The starting design is a nanobody whose three CDR loops sit over a largely hydrophobic face of the ubiquitin-like protein NEDD8. All structures here are computed, and each verdict comes from a prediction about the interface, not from a measured affinity.

Target sequence: MLIKVKTLTGKEIEIDIEPTDKVERIKERVEEKEGIPPQQQRLIYSGKQMNDEKTAADYKIQGGSVLHLVLALRGGEVLHCPTSLLLTL

Starting nanobody: EVQLVESGGGLVQAGDSLRLSCTASGRISSTDYMAWFRQAPGKEREFVSVIVRSVGYTDYADSVRGRFSISADSAKNTVYLQMNSLKPEDTAVYYCAVFRVAYDSSGRPYLRPLHWGQGTQVTVSS

Here is the predicted structure of the unmutated complex.
């Protein structure tokens, strides 16, 4: 089934998944398209942050569902940006 | 431009609670990251907690998880950090910060700092 993953900037990506796919697998699909490592991804559906060990079916995700992608901000972890920025010190 | 003003710091004893507030002087988009960082003397500034209001995302550093709670009041342009069961190790200057998702020249997303507050001191005596 096709679902959409929407970023905070409004970018949408389509991902083909099965109801039995774990959230971890969904994050791997996002990595394939966006280059964001799964450990830096946070997926939100219906106001709930999704657990990696649960499946799409556990969250009642259907074709055309929209998931929200948020980047992790913790411990100085940032997506690779040379020099800018950031969150140190 | 937008300024962030922290308040609520002070001197407390171990086991006490404090609530920090951070108020923005102008509009902060609900898709922006509103975060707390802290810096103890002689140490690097470290992440404490974050909220993204538009999607209801919150996160915490492992050292404070279960003791600290972040929340926001959109009507007041304010984010809060409720700090419970304080320890001497929590002694630091606490900073409020705002970040926005940006993309580098290769198209990879990163978090761009937009604003930092001046900080509020929290001192926890044993």
């Amino acid at each position: 089934m096709l679902i959409k993953v929407k970023t905070l900037t409004g970018k949408e990506i389509e991902i083909d998944i099965e109801p039995t796919d774990k959230v971890e697998r969904i994050k791997e699909r996002v990595e394939e398209k966006e280059g964001i490592p799964p450990q830096q991804q946070r997926l939100i559906y219906s106001g709930k942050q999704m657990n990696d060990e649960k499946t799409a079916a556990d969250y009642k995700i259907q074709g055309g569902s929209v998931l929200h992608l948020v980047l992790a901000l913790r411990g100085g972890e940032v997506l690779h940006c040379p020099t800018s920025l950031l969150l140190t010190l | 431009e937008v300024q962030l003003v922290e308040s609520g710091g002070g001197l407390v004893q171990a086991g006490d609670s404090l609530r920090l507030s951070c108020t923005a002087s102008g509009r902060i988009s609900s898709t922006d990251y509103m975060a707390w960082f802290r810096q103890a003397p002689g140490k690097e500034r470290e992440f404490v907690s974050v909220i993204v209001r538009s999607v209801g995302y919150t996160d915490y550093a492992d050292s404070v998880r279960g003791r600290f709670s972040i929340s926001a009041d959109s009507a007041k342009n304010t984010v809060y950090l409720q700090m419970n069961s304080l320890k001497p190790e929590d002694t630091a200057v606490y900073y409020c910060a705002v970040f926005r998702v940006a993309y580098d020249s290769s198209g990879r997303p990163y978090l761009r700092p937009l604003h930092w507050g001046q900080g509020t001191q929290v001192t926890v005596s044993s």

Residues are numbered sequentially along each chain, not by an antibody scheme. The binder's Tyr33, in CDR1, lies against target Leu8, Val70 and Leu73 and hydrogen-bonds to the backbone of Leu71. Its Tyr57, in CDR2, covers target Arg42, Ile44, Gln49 and Val70. CDR3 reaches target Thr9, Ile36 and several leucines, while framework Phe47 meets target Leu73 and Arg74. Each trial changes only the binder and is compared with the current lead, the best design so far.

Trial 1 changes Ser54 to Ala and Phe99 to Gly, and computed binding goes down. Ser54, in CDR2, only grazes target Leu8, but Phe99, in CDR3, rests on target Leu73 and Leu87. Neither replacement holds a steady contact, and the binder shifts, losing the hydrogen bond from its Tyr103 to target Thr9. The missing ring is a plausible cause, though it is not tested alone.

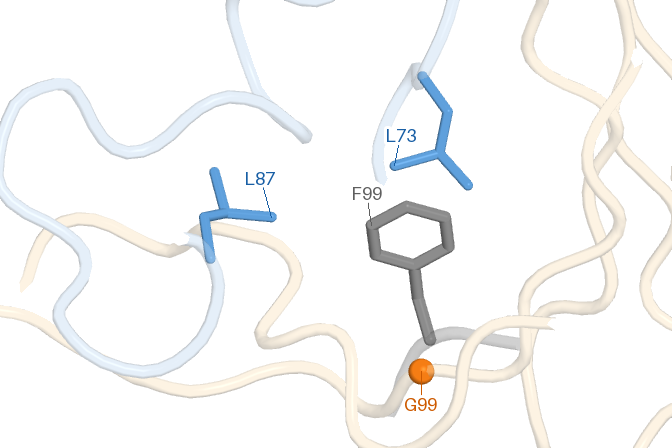
Phe99 to Gly, with the old side chain in gray, the new residue in orange and target Leu73 and Leu87 in blue. In every panel, a dashed line is a polar contact in that particular model; some don't hold up in repeat predictions, and the text doesn't count them.

Trial 2, Asp104 to Asn with Tyr110 to Lys, leaves computed binding about the same. Both CDR3 residues are peripheral: the first brushes target His80, the second Leu71, Cys81 and Ser84. These light contacts vanish as the pose moves, as does the hydrogen bond to target Thr9, suggesting that none is essential. The starting design remains the current lead.

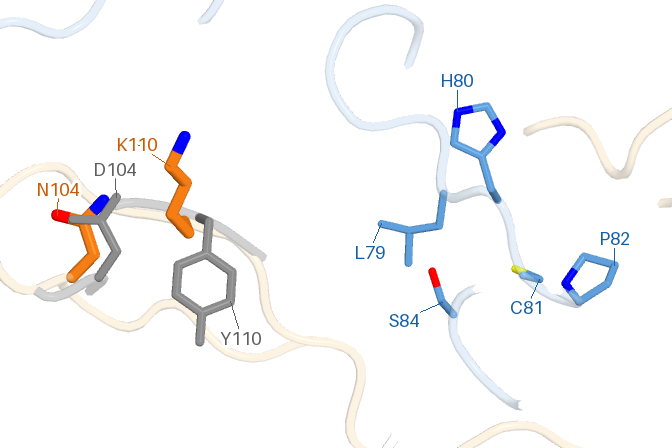
Asp104 to Asn and Tyr110 to Lys, near target His80, Cys81 and Ser84.

Trial 3 pairs Phe99 to Asp with Tyr103 to Leu and gives a far poorer predicted binder. The variant cannot be placed reliably, so its contacts are unknown. A carboxylate probably suits target Leu73 and Leu87 badly, and a leucine side chain cannot repeat the tyrosine's hydrogen bond.

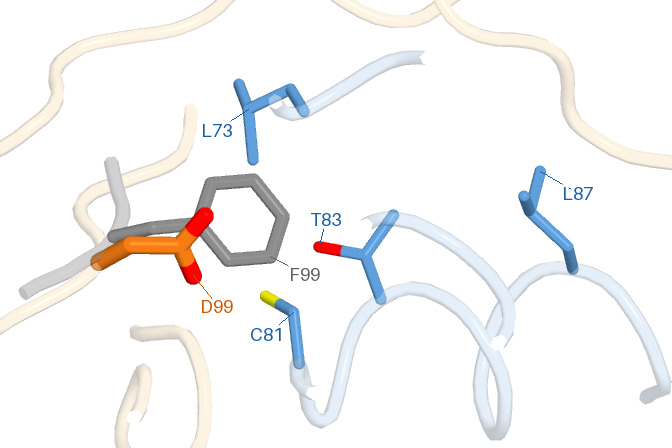
Phe99 to Asp, with target Leu73, Cys81, Thr83 and Leu87.

In trial 4, Tyr33 to Glu and Phe99 to Ile send computed binding sharply down. No dependable pose emerges. Isoleucine stays hydrophobic but has a different shape, while glutamate brings charge to where a ring covers target Leu8, Val70 and Leu73. Either could disrupt the packing.

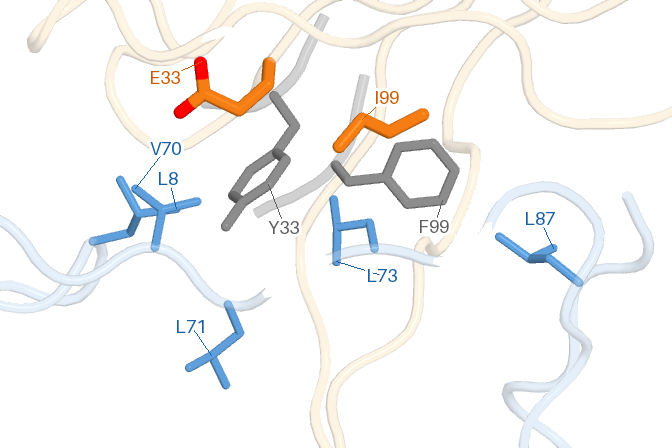
Tyr33 to Glu and Phe99 to Ile, among target Leu8, Val70, Leu71, Leu73 and Leu87.

Trial 5 combines Tyr33 to Glu with Tyr57 to Thr, and the result is a much poorer predicted binder. Its position on the target is uncertain. The two tyrosines share target Val70 and together span Leu8, Ile44 and Leu73, a surface that smaller, more polar side chains probably cannot cover.

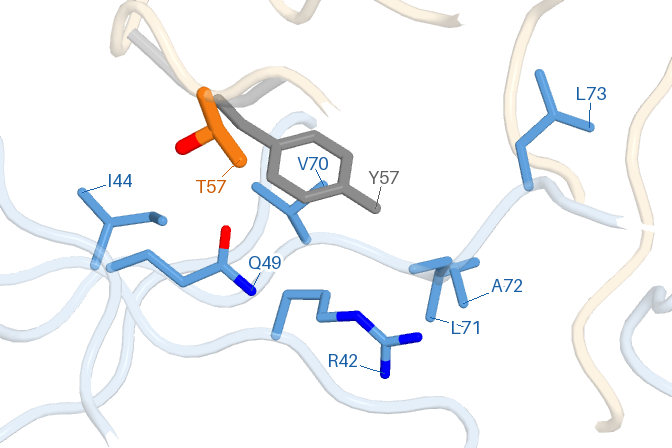
Tyr57 to Thr, laid onto the earlier design's pose, with target Arg42, Ile44, Gln49 and Val70.

Trial 6 makes Val50 to Ala and Pro109 to Tyr, with computed binding essentially unchanged. In CDR2, alanine nearly loses touch with target Leu73. In CDR3, tyrosine keeps proline's contacts with target Ile36 and Leu71 and adds Thr7 and Leu69 in a shifted pose. A loss and a gain may cancel, and neither substitution is kept.

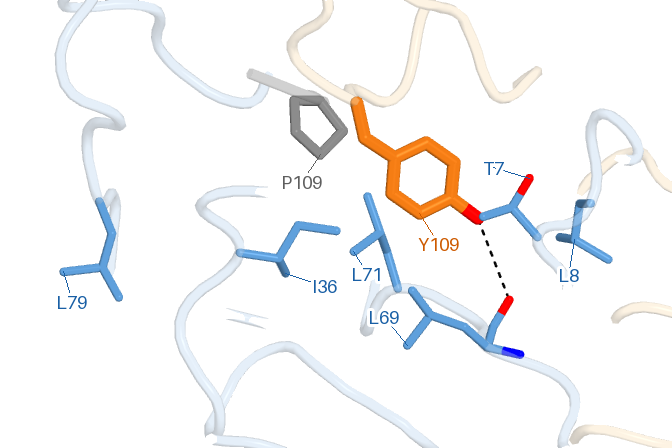
Pro109 to Tyr, beside target Thr7, Ile36, Leu69 and Leu71.

With Tyr57 to Gln and Leu111 to Trp, trial 7 yields a far poorer predicted binder. There is no trustworthy pose to inspect. Glutamine lacks the flat ring that lies on target Ile44 and Val70, and tryptophan may be too bulky where Leu111, in CDR3, meets target Leu73.

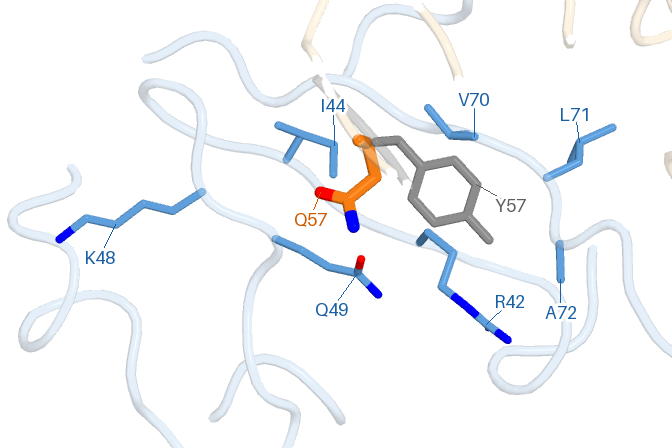
Tyr57 to Gln, overlaid on the earlier design's pose, with target Arg42, Ile44, Gln49 and Val70.

Trial 8 brings Val101 to Leu and Asp104 to Asn, and computed binding goes up. The longer CDR3 leucine keeps target Leu8 and Thr9 and also reaches Leu71, while Asn104 has no lasting contact. As the binder shifts, its Tyr60 backbone gains a hydrogen bond to target Arg74, and its Tyr103 loses the one to target Thr9. Fuller hydrophobic packing is a reasonable explanation, although the leucine is not isolated. Both substitutions enter the current lead.

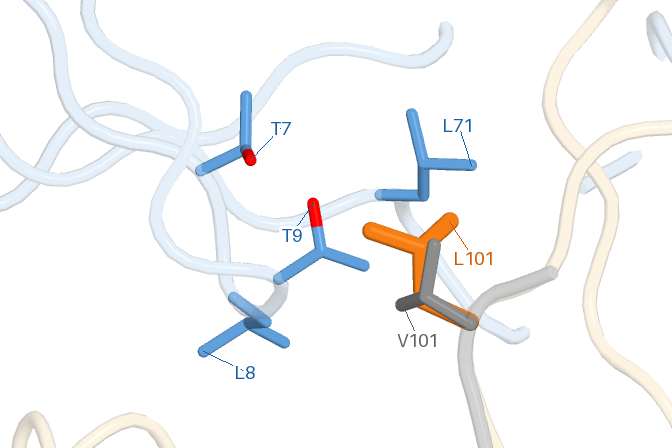
Val101 to Leu, with target Thr7, Leu8, Thr9 and Leu71.

Trial 9 changes only Leu111 to Asn and produces a better predicted binder. Asparagine still touches target Leu73 and adds hydrogen bonds to the backbone of Leu71 and Ala72. Even a hydrophobic stretch has polar backbone groups, and a small amide appears to satisfy them here as leucine cannot. Asn111 is carried forward.

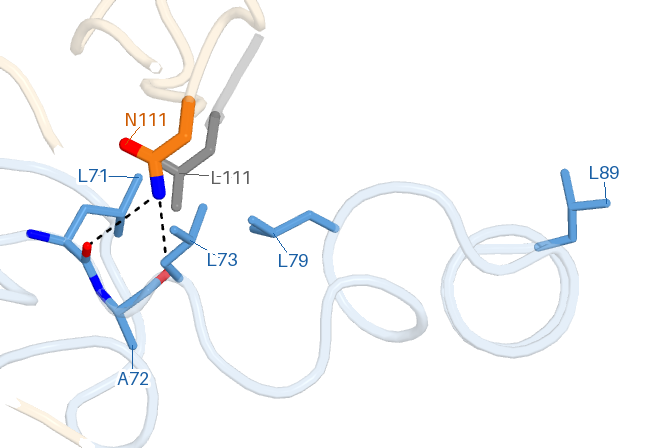
Leu111 to Asn, alongside target Leu71, Ala72 and Leu73.

In trial 10, Tyr33 to Thr and Tyr57 to Trp lower computed binding. Threonine retains only target Leu73, giving up Leu8, Val70 and Leu71, including the backbone hydrogen bond. Tryptophan keeps all of Tyr57's partners and hydrogen-bonds to target Gln49. Elsewhere, target Arg74 loses its packing with binder Phe47 and its salt bridge with binder Asp62. The losses seem to outweigh anything the larger ring offers.

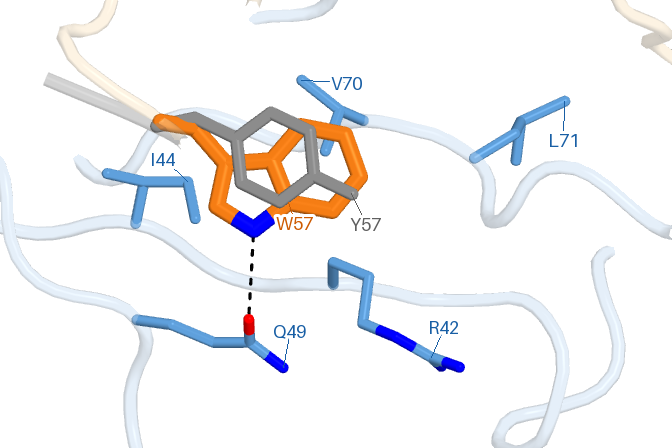
Tyr57 to Trp, with target Arg42, Ile44, Gln49 and Val70.

Trial 11 tests Tyr33 to Leu with Asn111 to Glu, and computed binding falls steeply. The variant has no reliable placement. In the current lead, both positions hydrogen-bond to the backbone of target Leu71. Neither leucine's side chain nor a charged glutamate's can donate such a bond, which may explain the fall.

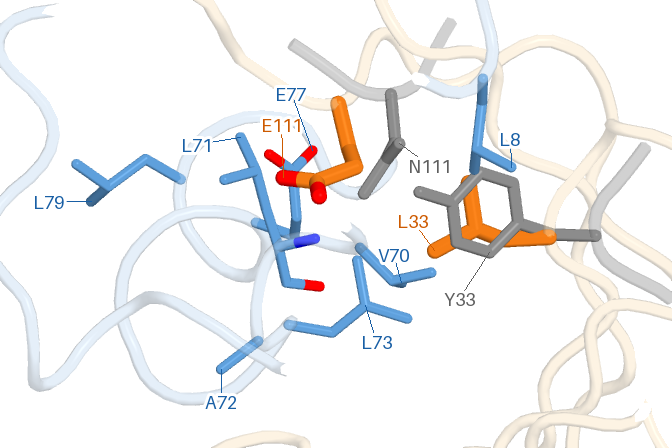
Tyr33 to Leu and Asn111 to Glu, around target Leu8, Val70, Leu71, Ala72 and Leu73.

Trial 12, Tyr57 to Glu alone, makes a far poorer predicted binder. An acid might seem a natural partner for target Arg42, but no convincing pose results. The tyrosine also covers target Ile44 and Val70, and a possible charge pair apparently cannot replace that packing.

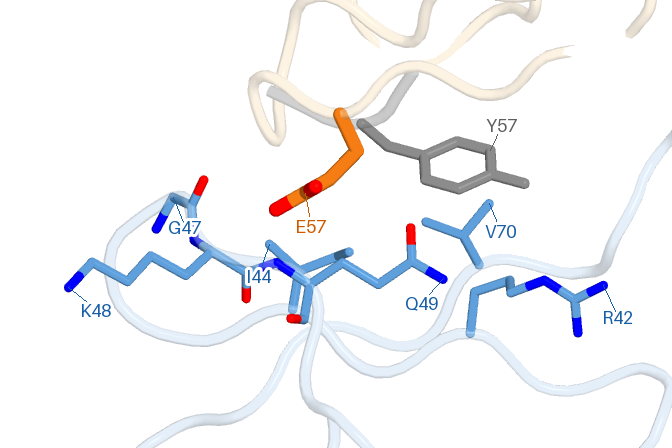
Tyr57 to Glu, placed on the earlier design's pose, with target Arg42, Ile44, Gln49 and Val70.

Trial 13 introduces Val50 to Tyr and Pro109 to Glu, and computed binding drops a long way. Tyr50 still meets target Leu73, but Glu109 trades proline's contact with target Ile36 for a place near target Glu34. The pose shifts, and binder Tyr57 gains a hydrogen bond to target Gln49. Repulsion between the acids, the added bulk at position 50, or both could be responsible.

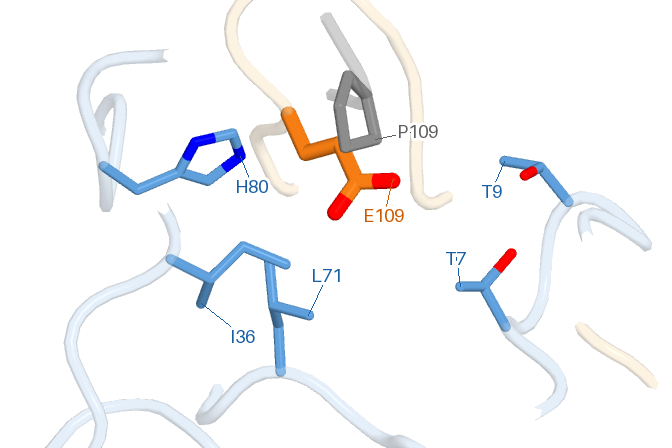
Pro109 to Glu, near target Thr7, Thr9, Ile36 and Leu71.

The single substitution Asp59 to Trp, in trial 14, gives a poorer predicted binder. This CDR2 position leaves target Arg74 for Gln49, and in the altered pose Arg74 also parts from binder Phe47 and Asp62. An acid here probably helps hold the arginine against the nanobody.

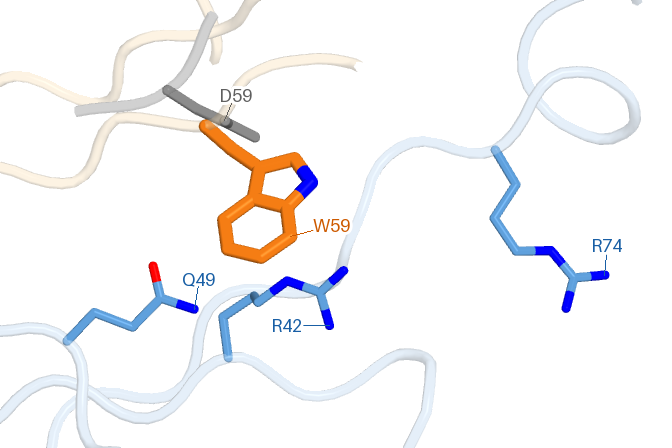
Asp59 to Trp, with target Arg42, Gln49 and Arg74.

Trial 15 joins Val55 to Leu with Asp59 to Glu, and computed binding rises. In CDR2, valine touches only target His68, whereas leucine also reaches Leu8 and Ile44. Glutamate, one methylene longer than aspartate, forms salt bridges with both target Arg42 and Arg74. Binder Tyr103 also gains contact with target Lys11, and binder Arg108 hydrogen-bonds to the backbone of target Gly35. Extra reach with the same chemistry may help at either position, and both substitutions join the current lead.

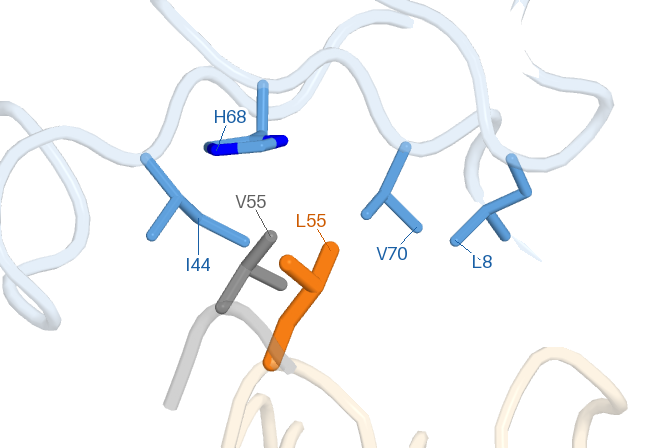
Val55 to Leu, beside target Leu8, Ile44, His68 and Val70.

Trial 16 changes Tyr57 to Ile, giving a much poorer predicted binder. Isoleucine keeps target Ile44 but loses Arg42, Gln49 and Val70, and binder Leu55 slips off Ile44. Hydrophobicity alone seems insufficient without the breadth of the ring.

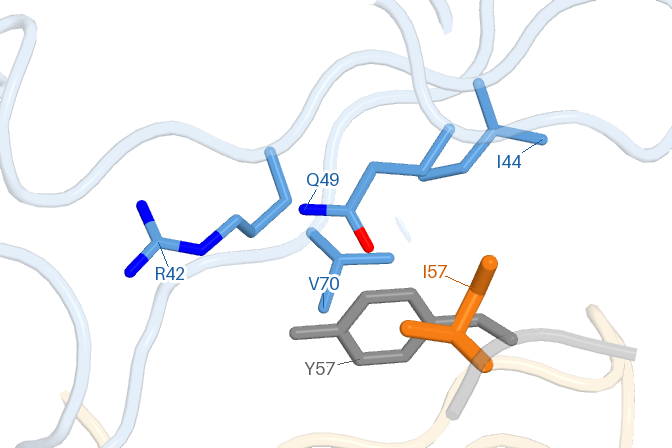
Tyr57 to Ile, with target Arg42, Ile44, Gln49 and Val70.

In trial 17, Glu59 to Asp and Tyr103 to Leu take computed binding far down. In a shifted pose, the shorter acid keeps its salt bridge to target Arg42 but not to Arg74. Leucine holds no steady contact, where Tyr103 hydrogen-bonds to target Thr7 and lies against Thr9 and Lys11. Both losses may contribute, and the current lead stands.

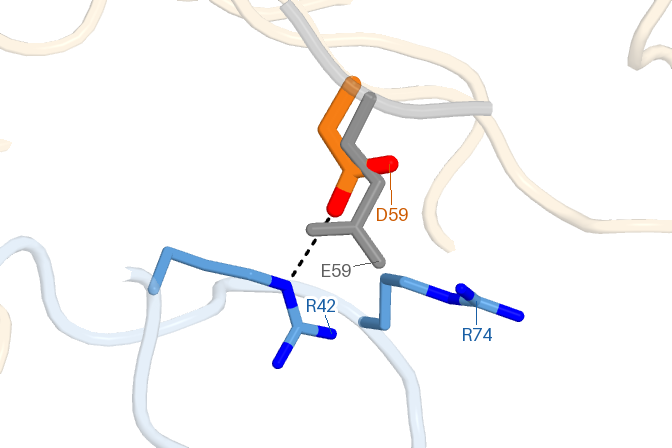
Glu59 to Asp, with target Arg42 and Arg74.

The best design overall comes from trial 15 and carries Val55 to Leu, Asp59 to Glu, Val101 to Leu, Asp104 to Asn and Leu111 to Asn. It is a far better predicted binder than the start, with a confidently modelled interface.

Final nanobody: EVQLVESGGGLVQAGDSLRLSCTASGRISSTDYMAWFRQAPGKEREFVSVIVRSLGYTEYADSVRGRFSISADSAKNTVYLQMNSLKPEDTAVYYCAVFRLAYNSSGRPYNRPLHWGQGTQVTVSS

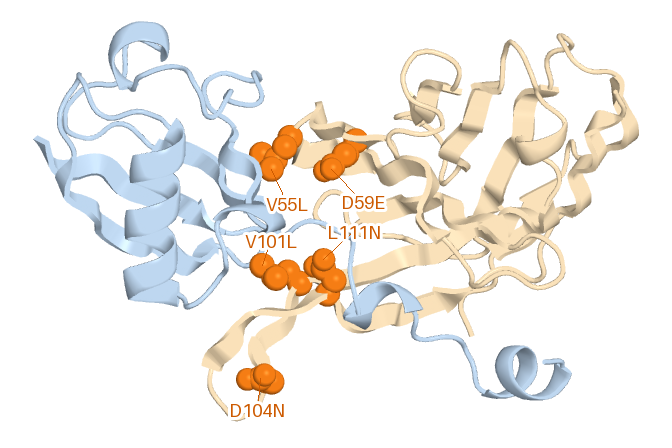
The whole final complex, with the target in pale blue, the binder in pale orange and the side chains that differ from the start as orange spheres.

Against this target, the predictions favor aromatic rings on the hydrophobic face: binder Tyr57 over target Ile44 and Val70, Tyr33 over target Leu8, Val70 and Leu73, and Phe99 on target Leu73. The evidence is firmest for Tyr57, since the others, like Tyr103 beside target Thr9, change only in pairs. Around these rings, the predictions favor binder leucines at 55 and 101 to extend the packing, asparagine at 111 to pair with the target backbone, and glutamate at 59 to reach target Arg42 and Arg74. They disfavor shrinking the rings, putting a bulky neutral residue at 59 and, on the evidence of paired substitutions, placing acids against the target's leucines or near its Glu34.